Antibody Fv against a Hoeflea cupredoxin domain: notes on the interface

The surface that the antibody covers is a mixed one. It brings together loop residues Ser39, Phe40, Asp70, Arg103 and Lys104 and strand residues His41, Thr96, Tyr98, Val106 and Gly107. So there is a greasy spot at Phe40, an acidic spot at Asp70 and a strongly basic stretch at Arg103 and Lys104. The target is a cupredoxin domain-containing protein from Hoeflea; cupredoxins are small beta-barrel proteins that typically bind copper.

Target sequence: MSSITRRQFGGVLAAGCAGLLLGAREGRAATTHQIEIKSFHFKPERLVIKAGDTVEWVNHDIAPHTATADDKSWDTKTLRKNKSGSITFADAGTQTYYCKFHRKMVGEIIIE

The binder is an antibody Fv. In the starting design, heavy-chain CDR-H2 lies over Phe40 and Lys104, while the light chain reaches Asp70 with Tyr31 and Arg93 and meets the basic stretch with CDR-L3. Residues are numbered sequentially along each chain, not by an antibody scheme.

Starting design, heavy then light chain: VH: QVQLQQPGAELVQPGTSVRLSCKASGYTFASNAMHWVKQRPGQGLEWIGEILPAIGRVNYNEKFKTKATLTVDKSSSTAYMQLSSLTSEDSAVYYCTRAGPGDIGSDYWGQGTLVTVSA VL: DIQMTQSPASLSASVGETVTITCRASGNTVYGVAWYQQKQGKSPQLLVYNKNNLADGVPSRFSGSESGTQYSLKINSLQPEDFGSYYCQHLGRRTDTFGSGTKLELK

This is the structural model for those sequences.
Amino acid sequence: MSSITRRQFGGVLAAGCAGLLLGAREGRAATTHQIEIKSFHFKPERLVIKAGDTVEWVNHDIAPHTATADDKSWDTKTLRKNKSGSITFADAGTQTYYCKFHRKMVGEIIIE
Amino acid sequence: QVQLQQPGAELVQPGTSVRLSCKASGYTFASNAMHWVKQRPGQGLEWIGEILPAIGRVNYNEKFKTKATLTVDKSSSTAYMQLSSLTSEDSAVYYCTRAGPGDIGSDYWGQGTLVTVSA
Amino acid sequence: DIQMTQSPASLSASVGETVTITCRASGNTVYGVAWYQQKQGKSPQLLVYNKNNLADGVPSRFSGSESGTQYSLKINSLQPEDFGSYYCQHLGRRTDTFGSGTKLELK
Repeated sequence: MSSITRRQFGGVLAAGCAGLLLGAREGRAATTHQIEIKSFHFKPERLVIKAGDTVEWVNHDIAPHTATADDKSWDTKTLRKNKSGSITFADAGTQTYYCKFHRKMVGEIIIE
Repeated sequence: QVQLQQPGAELVQPGTSVRLSCKASGYTFASNAMHWVKQRPGQGLEWIGEILPAIGRVNYNEKFKTKATLTVDKSSSTAYMQLSSLTSEDSAVYYCTRAGPGDIGSDYWGQGTLVTVSA
Repeated sequence: DIQMTQSPASLSASVGETVTITCRASGNTVYGVAWYQQKQGKSPQLLVYNKNNLADGVPSRFSGSESGTQYSLKINSLQPEDFGSYYCQHLGRRTDTFGSGTKLELK
């Protein structure tokens, strides 16, 4: 039940920064989105988030599952029944992923 | 110790349907996907599709999506494939095969069922 | 869908020779390929998976390799029991496509 966080801080600051200059980091609260793992399915299978947001997977199945990036860049590790794991997505793009135990359990995170 | 038992042959008439069976033993049936593969005489292997027995989820090769129907009976540890609207193109050996742990390839194969569609 | 182009379609070789069979994927393969051997009149059997992992009971003269979208099966010092057909299989997100096969025959 560990989360792997990757963060990238931009050098660009919000235009209204009162003289503080810490990129978009200052003006935004990150959102945590939830994906349920149930019946060998990621629900929702496709999720759209903003860069800097966090996704939490919660396993409702008795069987163990993971959410593992197709390119292996991130992995929730094994989630047993009722356990959760989180990943923070710093960069825009599309992340496709799967369950290491059940290769055809697939999902997609679209980071805008 | 893992075994996938298939009947050796089925002789069927054109235009009918046939249901092929694959009885699994020696492992927990629900834990692994079951795949089906076609091989015409003297030809290569064609992946038909797979079924995850725990929930009945199926993925098909598009070529076979209207030809084949995959089901399971968990209580008897048996996978089934029904082939519909049979033609001579369906005469082949049909294998069931188990996806290995992590779904990394087919580690156990049935002996195959020879389906002959007679005129 | 990813297509797997397997070559050669047939290959004649002598016992003791080393041969290589190749599959090329039409695009990136996320989960790689598996390799199978099928002896005449028998079911296919898994040889190699996940790059260069040998299935149980497969002799060490078999090896797999990957470079970009090209996948190779190498058989060192061919033995009489190695003649037969060989298939690669793409392990995809939705479908698992086989290559067209290579028939390895005794010269």

All structures and binding outcomes here come from computation; none has been measured. Each round tests one or more swaps on the parent, the best design so far.

1. The first swap is light-chain R93W, in CDR-L3. In the parent, Arg93 forms a salt bridge with target Asp70, packs against target Thr96 and Val106, and hydrogen-bonds to the backbone of target Gly107. In comparison to the parent, the binder carrying R93W shows a large predicted loss of affinity for the target, so the parent stays. The model no longer settles on a reliable placement for Trp93, so its contacts can't be read. A likely reason is that Trp has no positive charge to offer Asp70.

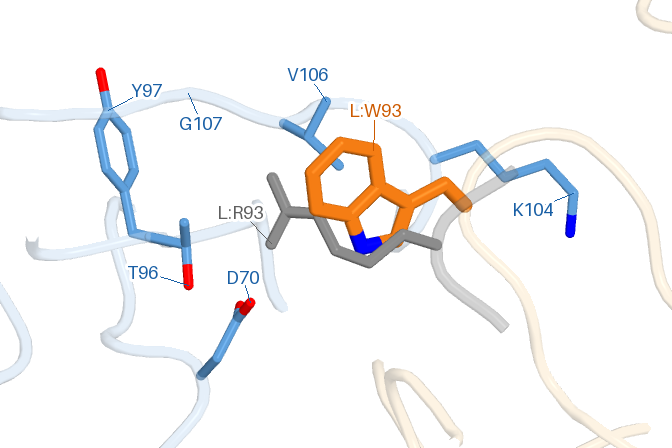
Light-chain R93W, with the old side chain in gray, the new one in orange and target residues, including Asp70, Thr96 and Val106, in blue. Each close-up shows one of several predicted models, with close polar atoms joined by dashes; only those that persist from model to model count as bonds in the text.

2. This round makes the light-chain swap Y31R, in CDR-L1. Tyr31 hydrogen-bonds to target Asp70 and packs on target Tyr98 and Arg103. Note on Y31R: predicted binding goes up, and the swap is carried into the new parent. Arg31 forms a salt bridge with Asp70, still packs on Tyr98, and hydrogen-bonds to the backbone of Arg103. The gain probably reflects a positive charge placed beside an acidic residue. Heavy-chain Glu50 loses its salt bridge with target Lys104 in the same model, evidently without cancelling the benefit.

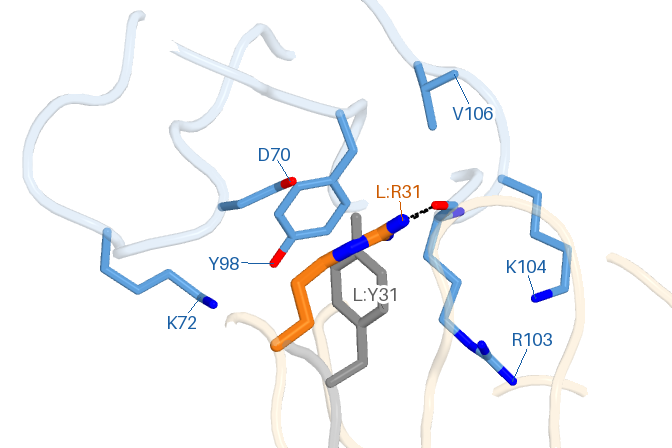
Light-chain Y31R, with target residues Asp70, Tyr98 and Arg103 among those drawn.

3. Next comes light-chain L91S, in CDR-L3. Leu91 packs on target Arg103. With L91S, the binder is predicted to bind the target less tightly, and the parent is kept. Ser91 hydrogen-bonds to target Lys104 but no longer packs on Arg103. Ser is smaller than Leu and covers less surface, which may be why the new hydrogen bond does not make up the difference. Nearby, light-chain Arg94 also loses a salt bridge with target Glu45.

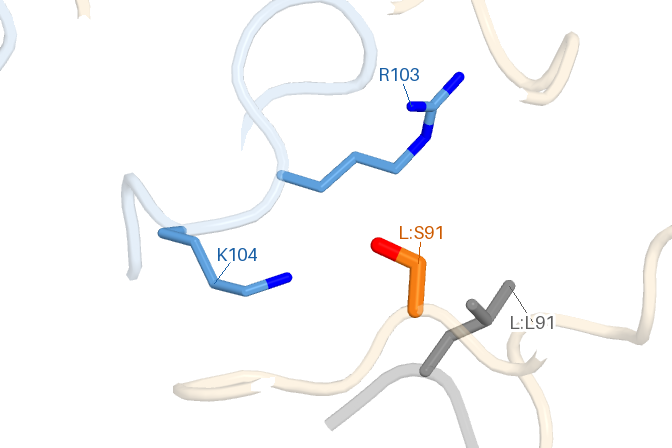
Light-chain L91S, with target residues Arg103 and Lys104.

4. The heavy-chain swap A99E falls in CDR-H3, where Ala99 makes no steady contact with the target. Consider A99E. Relative to the parent, the predicted affinity of this binder for the target is raised, and the swap joins Y31R in the new parent. Glu99 packs on target Arg103, forms a salt bridge with it and hydrogen-bonds to its backbone. An acidic side chain facing this basic part of the target is the likely source of the gain.

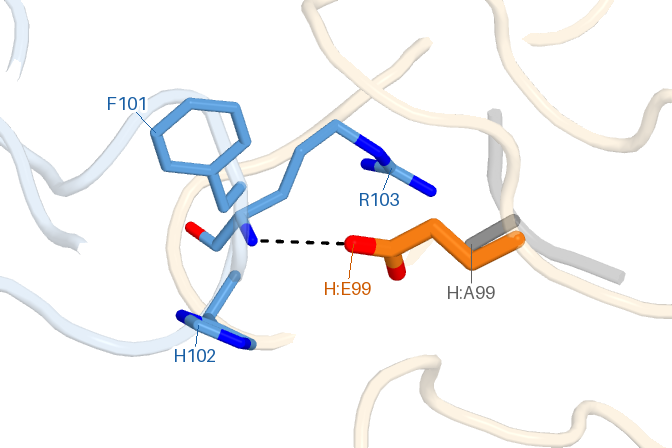
Heavy-chain A99E, with target residues Phe101, His102 and Arg103.

5. Three swaps arrive together: heavy-chain R57K in CDR-H2, heavy-chain G102R in CDR-H3 and light-chain T95S in CDR-L3. Arg57 hydrogen-bonds to the backbone of target Phe40, Gly102 shares a backbone-to-backbone hydrogen bond with target Lys100, and Thr95 only grazes target Lys104. The binder is altered by all three, and its grip on the target is predicted to loosen. The parent stays. Lys57 packs on target His41 but loses the hydrogen bond at Phe40, Arg102 sits near Lys100, and Ser95 still only grazes Lys104. Like charges at Arg102 and Lys100 may contribute, though this round can't separate the three swaps.

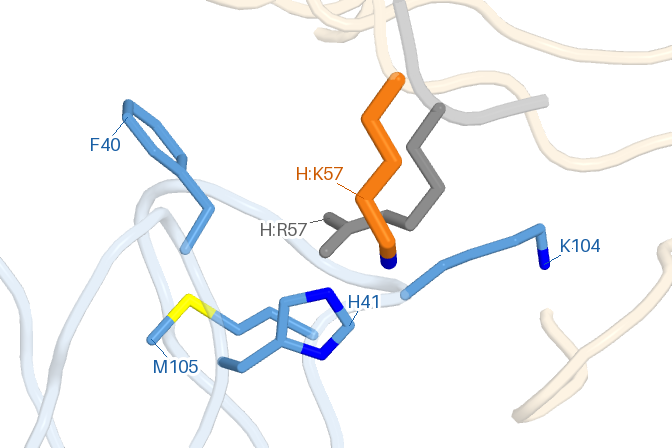
Heavy-chain R57K, with target residues Phe40, His41, Lys104 and Met105.

6. Another triple follows: heavy-chain S31L in CDR-H1, heavy-chain E99Q in CDR-H3 and light-chain R93F in CDR-L3. Ser31 makes a backbone hydrogen bond to target His102. Glu99 has its salt bridge, packing and hydrogen bond at target Arg103, and Arg93 pairs with target Asp70 while packing on Thr96 and Val106. With the parent as the baseline, this set strongly lowers predicted affinity for the target and is dropped. Leu31 adds packing on target Ala63, Gln99 still packs on Arg103 but loses the salt bridge, and Phe93 is left packing on Asp70. Two charged pairs vanish at once, a plausible cause, but the swaps' shares are unknown.

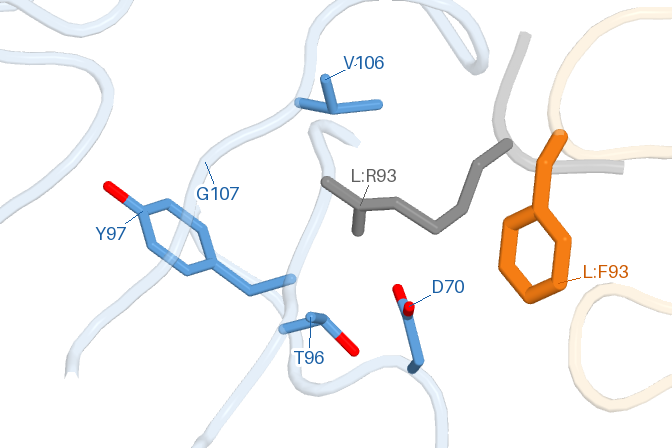
Light-chain R93F, with target residues Asp70, Thr96 and Val106 among those drawn.

7. Heavy-chain E50W changes a CDR-H2 residue that packs on target Lys104. In comparison to the parent, the binder carrying E50W shows a large loss of affinity for the target in the predictions, and the parent stays. Trp50 still packs on Lys104, but heavy-chain Leu52 loses its packing on target Phe40 and heavy-chain Ser31 its backbone hydrogen bond to target His102. Trp is much bulkier than Glu and lacks its negative charge; either could be to blame.

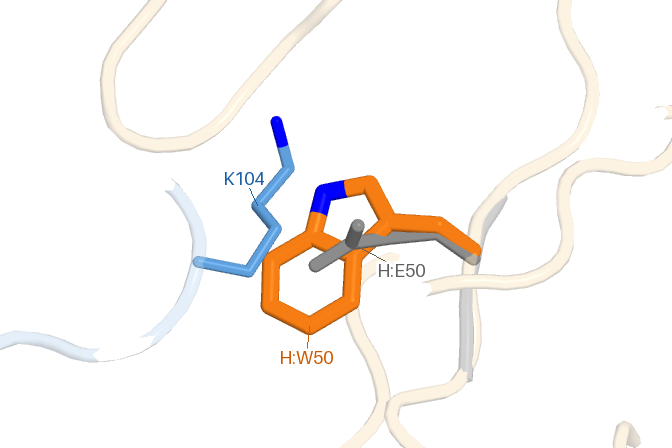
Heavy-chain E50W, with the old binder laid onto the new pose and target residue Lys104 drawn.

8. Heavy-chain G102L is tried alone. Gly102, in CDR-H3, shares a backbone-to-backbone hydrogen bond with target Lys100. Note on G102L: predicted binding stays about where it was, and the parent is not replaced. Leu102 keeps that hydrogen bond and adds packing on target Lys100 and Phe101. Heavy-chain Trp47 meanwhile loses its packing on target Lys104, which may offset the added contact.

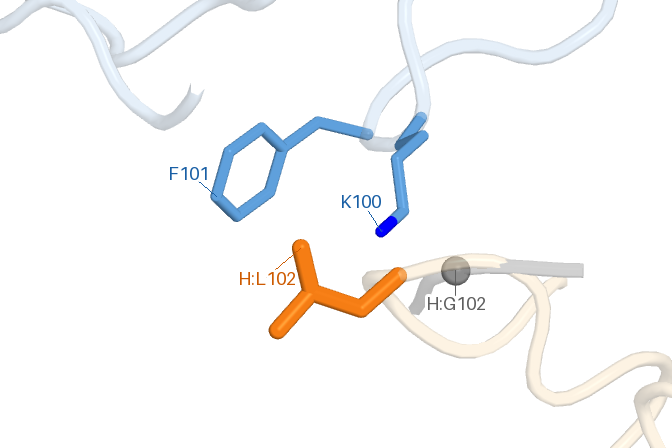
Heavy-chain G102L, with target residues Lys100 and Phe101.

9. Heavy-chain D103L sits next door in CDR-H3. Asp103 forms a salt bridge with target Lys72, and it hydrogen-bonds to and packs on target Tyr98. With D103L, the binder appears, in the model, to bind the target less tightly, so the parent stays. Leu103 packs on Tyr98 and Arg103 but has no charge with which to answer Lys72, a likely reason for the loss.

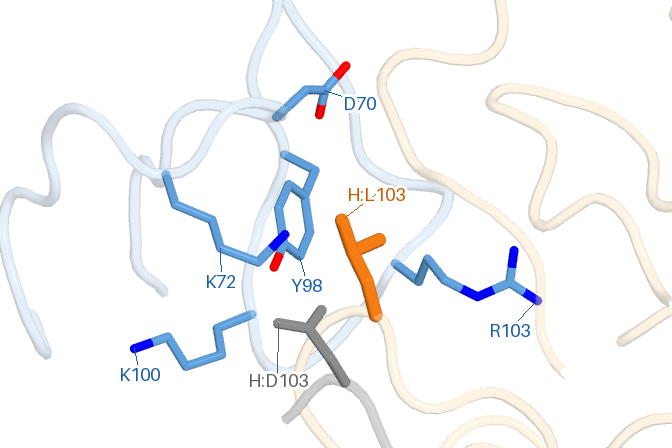
Heavy-chain D103L, with target residues Lys72, Tyr98 and Arg103 among those drawn.

10. Heavy-chain R57M returns to CDR-H2, where Arg57 hydrogen-bonds to the backbone of target Phe40. Consider R57M. Relative to the parent, the expected affinity of this binder for the target is lowered, and the swap is left out. Met57 does little more than graze target Lys104. Its side chain is nonpolar and cannot replace the lost hydrogen bond, which probably explains the result.

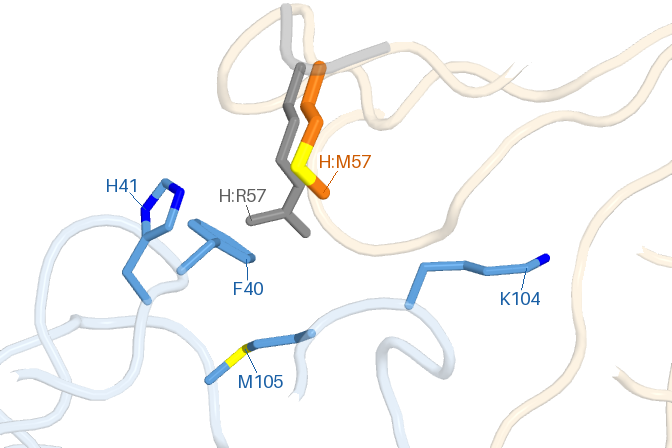
Heavy-chain R57M, with target residues Phe40, His41, Lys104 and Met105.

11. This round combines heavy-chain S31F in CDR-H1, heavy-chain G102L in CDR-H3 and light-chain R94Y in CDR-L3. Ser31 has its backbone hydrogen bond to target His102, Gly102 its backbone pairing with target Lys100, and Arg94 a salt bridge with target Glu45. The binder is altered by all three, and its grip on the target is predicted to tighten. All three enter the new parent. Phe31 keeps the backbone hydrogen bond and packs on target Phe40, Ile62 and Ala63; Leu102 packs on Lys100 and Phe101; Tyr94 only grazes target Lys104. Phe31's aromatic ring on a greasy patch is a reasonable explanation. G102L alone made little difference in round 8, but S31F and R94Y are not separated.

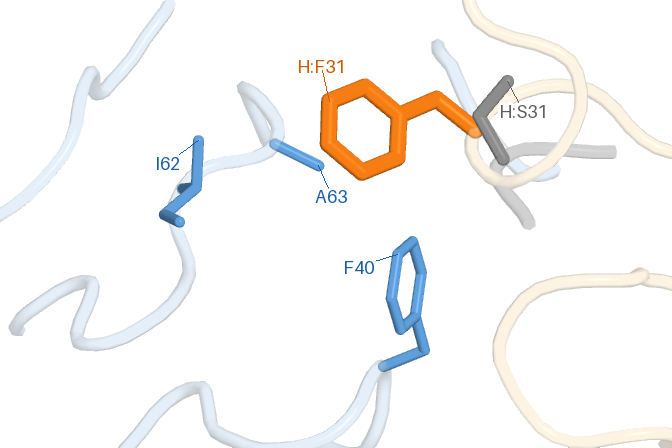
Heavy-chain S31F, with target residues Phe40, Ile62 and Ala63.

12. Three more swaps go in: heavy-chain D103I in CDR-H3, light-chain Y49L in the framework and light-chain R93H in CDR-L3. Asp103 holds target Lys72, Tyr98 and Lys100. Tyr49 has no steady contact, and Arg93 pairs with target Asp70, packs on Thr96 and Val106, and hydrogen-bonds to the backbones of Tyr97 and Gly107. With the parent as the baseline, the trio sharply lowers predicted affinity for the target and is rejected. Ile103 and Leu49 make no steady contact, while His93 only brushes Asp70, Lys104 and Val106. The loss of both charged anchors fits the result, though their shares can't be divided.

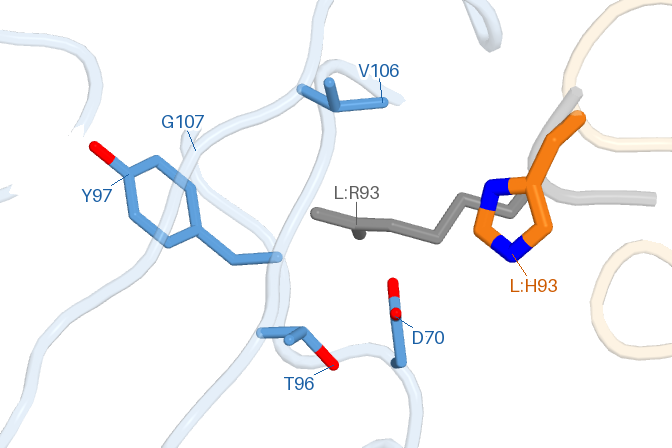
Light-chain R93H, with target residues Asp70, Tyr97 and Gly107 among those drawn.

13. Heavy-chain I104A trims a CDR-H3 residue that makes no steady contact with the target. In comparison to the parent, the binder carrying I104A shows next to no change in predicted affinity for the target, and the parent stays. Ala104 merely grazes target Arg103. With so little contact before or after, a small effect is unsurprising.

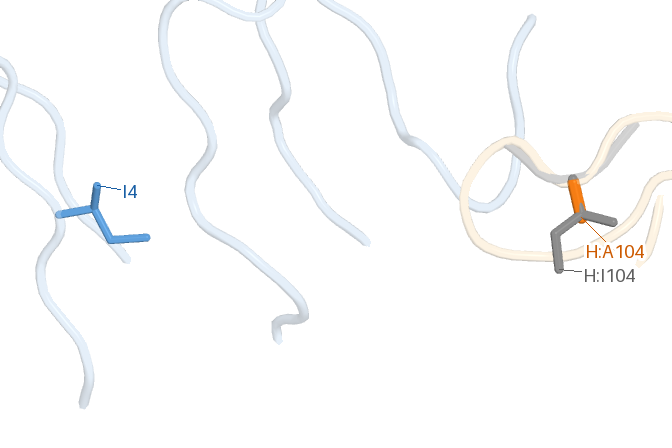
Heavy-chain I104A, with target residue Ile4.

14. Heavy-chain D103S revisits the CDR-H3 aspartate, which bridges to target Lys72, hydrogen-bonds to Tyr98, packs on Tyr98 and Lys100, and pairs backbone to backbone with Lys100. Note on D103S: predicted binding goes down, by a wide margin, and the parent stays. Ser103 keeps the backbone pairing, hydrogen-bonds to the backbone of Lys100 and packs on target Arg103. It is polar but uncharged, so the missing salt bridge to Lys72 is the likely cost.

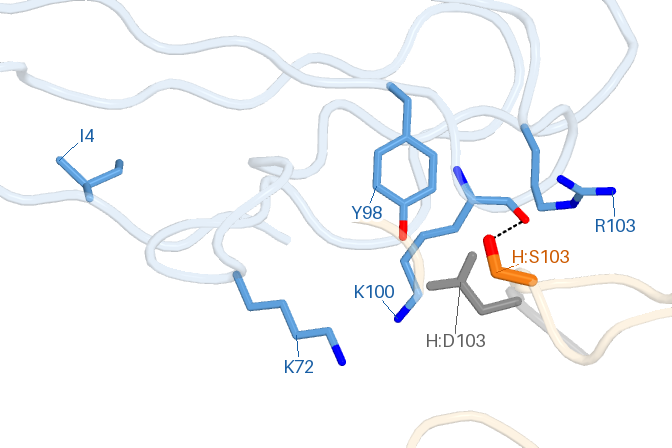
Heavy-chain D103S, with target residues Lys72, Tyr98 and Lys100 among those drawn.

15. Light-chain N53Y is in CDR-L2, where Asn53 has no steady contact with the target. With N53Y, the binder is predicted to bind the target about as tightly as before, and the parent stays. Tyr53 finds no steady contact either, consistent with the flat result. Heavy-chain Glu50 loses its salt bridge with target Lys104 in this model, with no visible penalty.

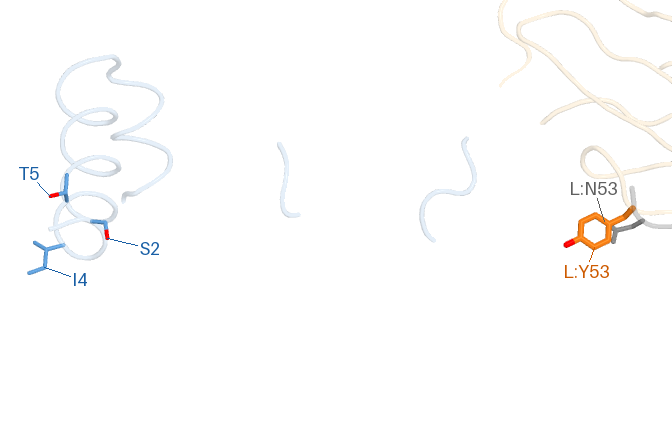
Light-chain N53Y, with target residues Ser2, Ile4 and Thr5.

The overall best is therefore the parent from round 11, carrying heavy-chain S31F, A99E and G102L with light-chain Y31R and R94Y. It is predicted to bind far better than the starting design, and its modelled interface is confident.

Final design, heavy then light chain: VH: QVQLQQPGAELVQPGTSVRLSCKASGYTFAFNAMHWVKQRPGQGLEWIGEILPAIGRVNYNEKFKTKATLTVDKSSSTAYMQLSSLTSEDSAVYYCTREGPLDIGSDYWGQGTLVTVSA VL: DIQMTQSPASLSASVGETVTITCRASGNTVRGVAWYQQKQGKSPQLLVYNKNNLADGVPSRFSGSESGTQYSLKINSLQPEDFGSYYCQHLGRYTDTFGSGTKLELK

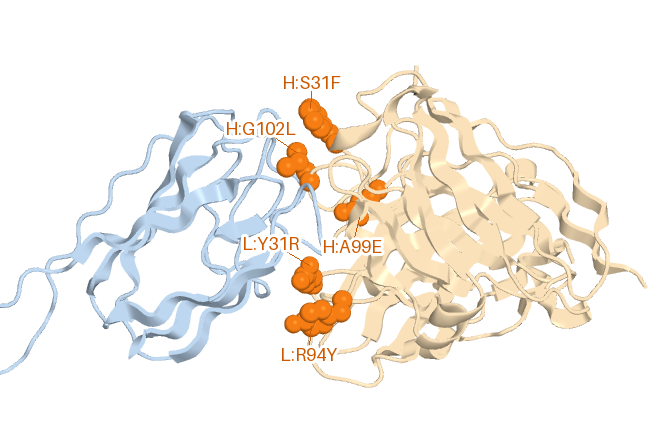
The whole final complex, with the target in pale blue, the binder in pale orange and the side chains that differ from the start as orange spheres.

What this target wants from a binder

The predictions favor matching charge to charge. Target Asp70 calls for positive side chains: Arg at light-chain 31 and 93. Every replacement tried at 93 (Trp, Phe, His) goes with a large loss, though only Trp was tested alone. The basic stretch calls for acidic ones: Glu at heavy-chain 99 for Arg103, and Asp at heavy-chain 103 for Lys72. Leu and Ser each lose ground at 103, so neither grease nor polarity alone seems enough.

Around Phe40, the predictions favor Arg at heavy-chain 57, where Met loses the hydrogen bond and Lys fares no better within a mixed set. They also lean toward an aromatic at heavy-chain 31, though Phe there was never tested alone. Leu at light-chain 91 is worth keeping for its cover over Arg103, and bulky Trp at heavy-chain 50 is best avoided.

Heavy-chain 104 and light-chain 53 appear tolerant of the swaps tried, and heavy-chain 102 accepts Leu as readily as Gly. Changes there are expected to matter less than keeping the charged anchors in place.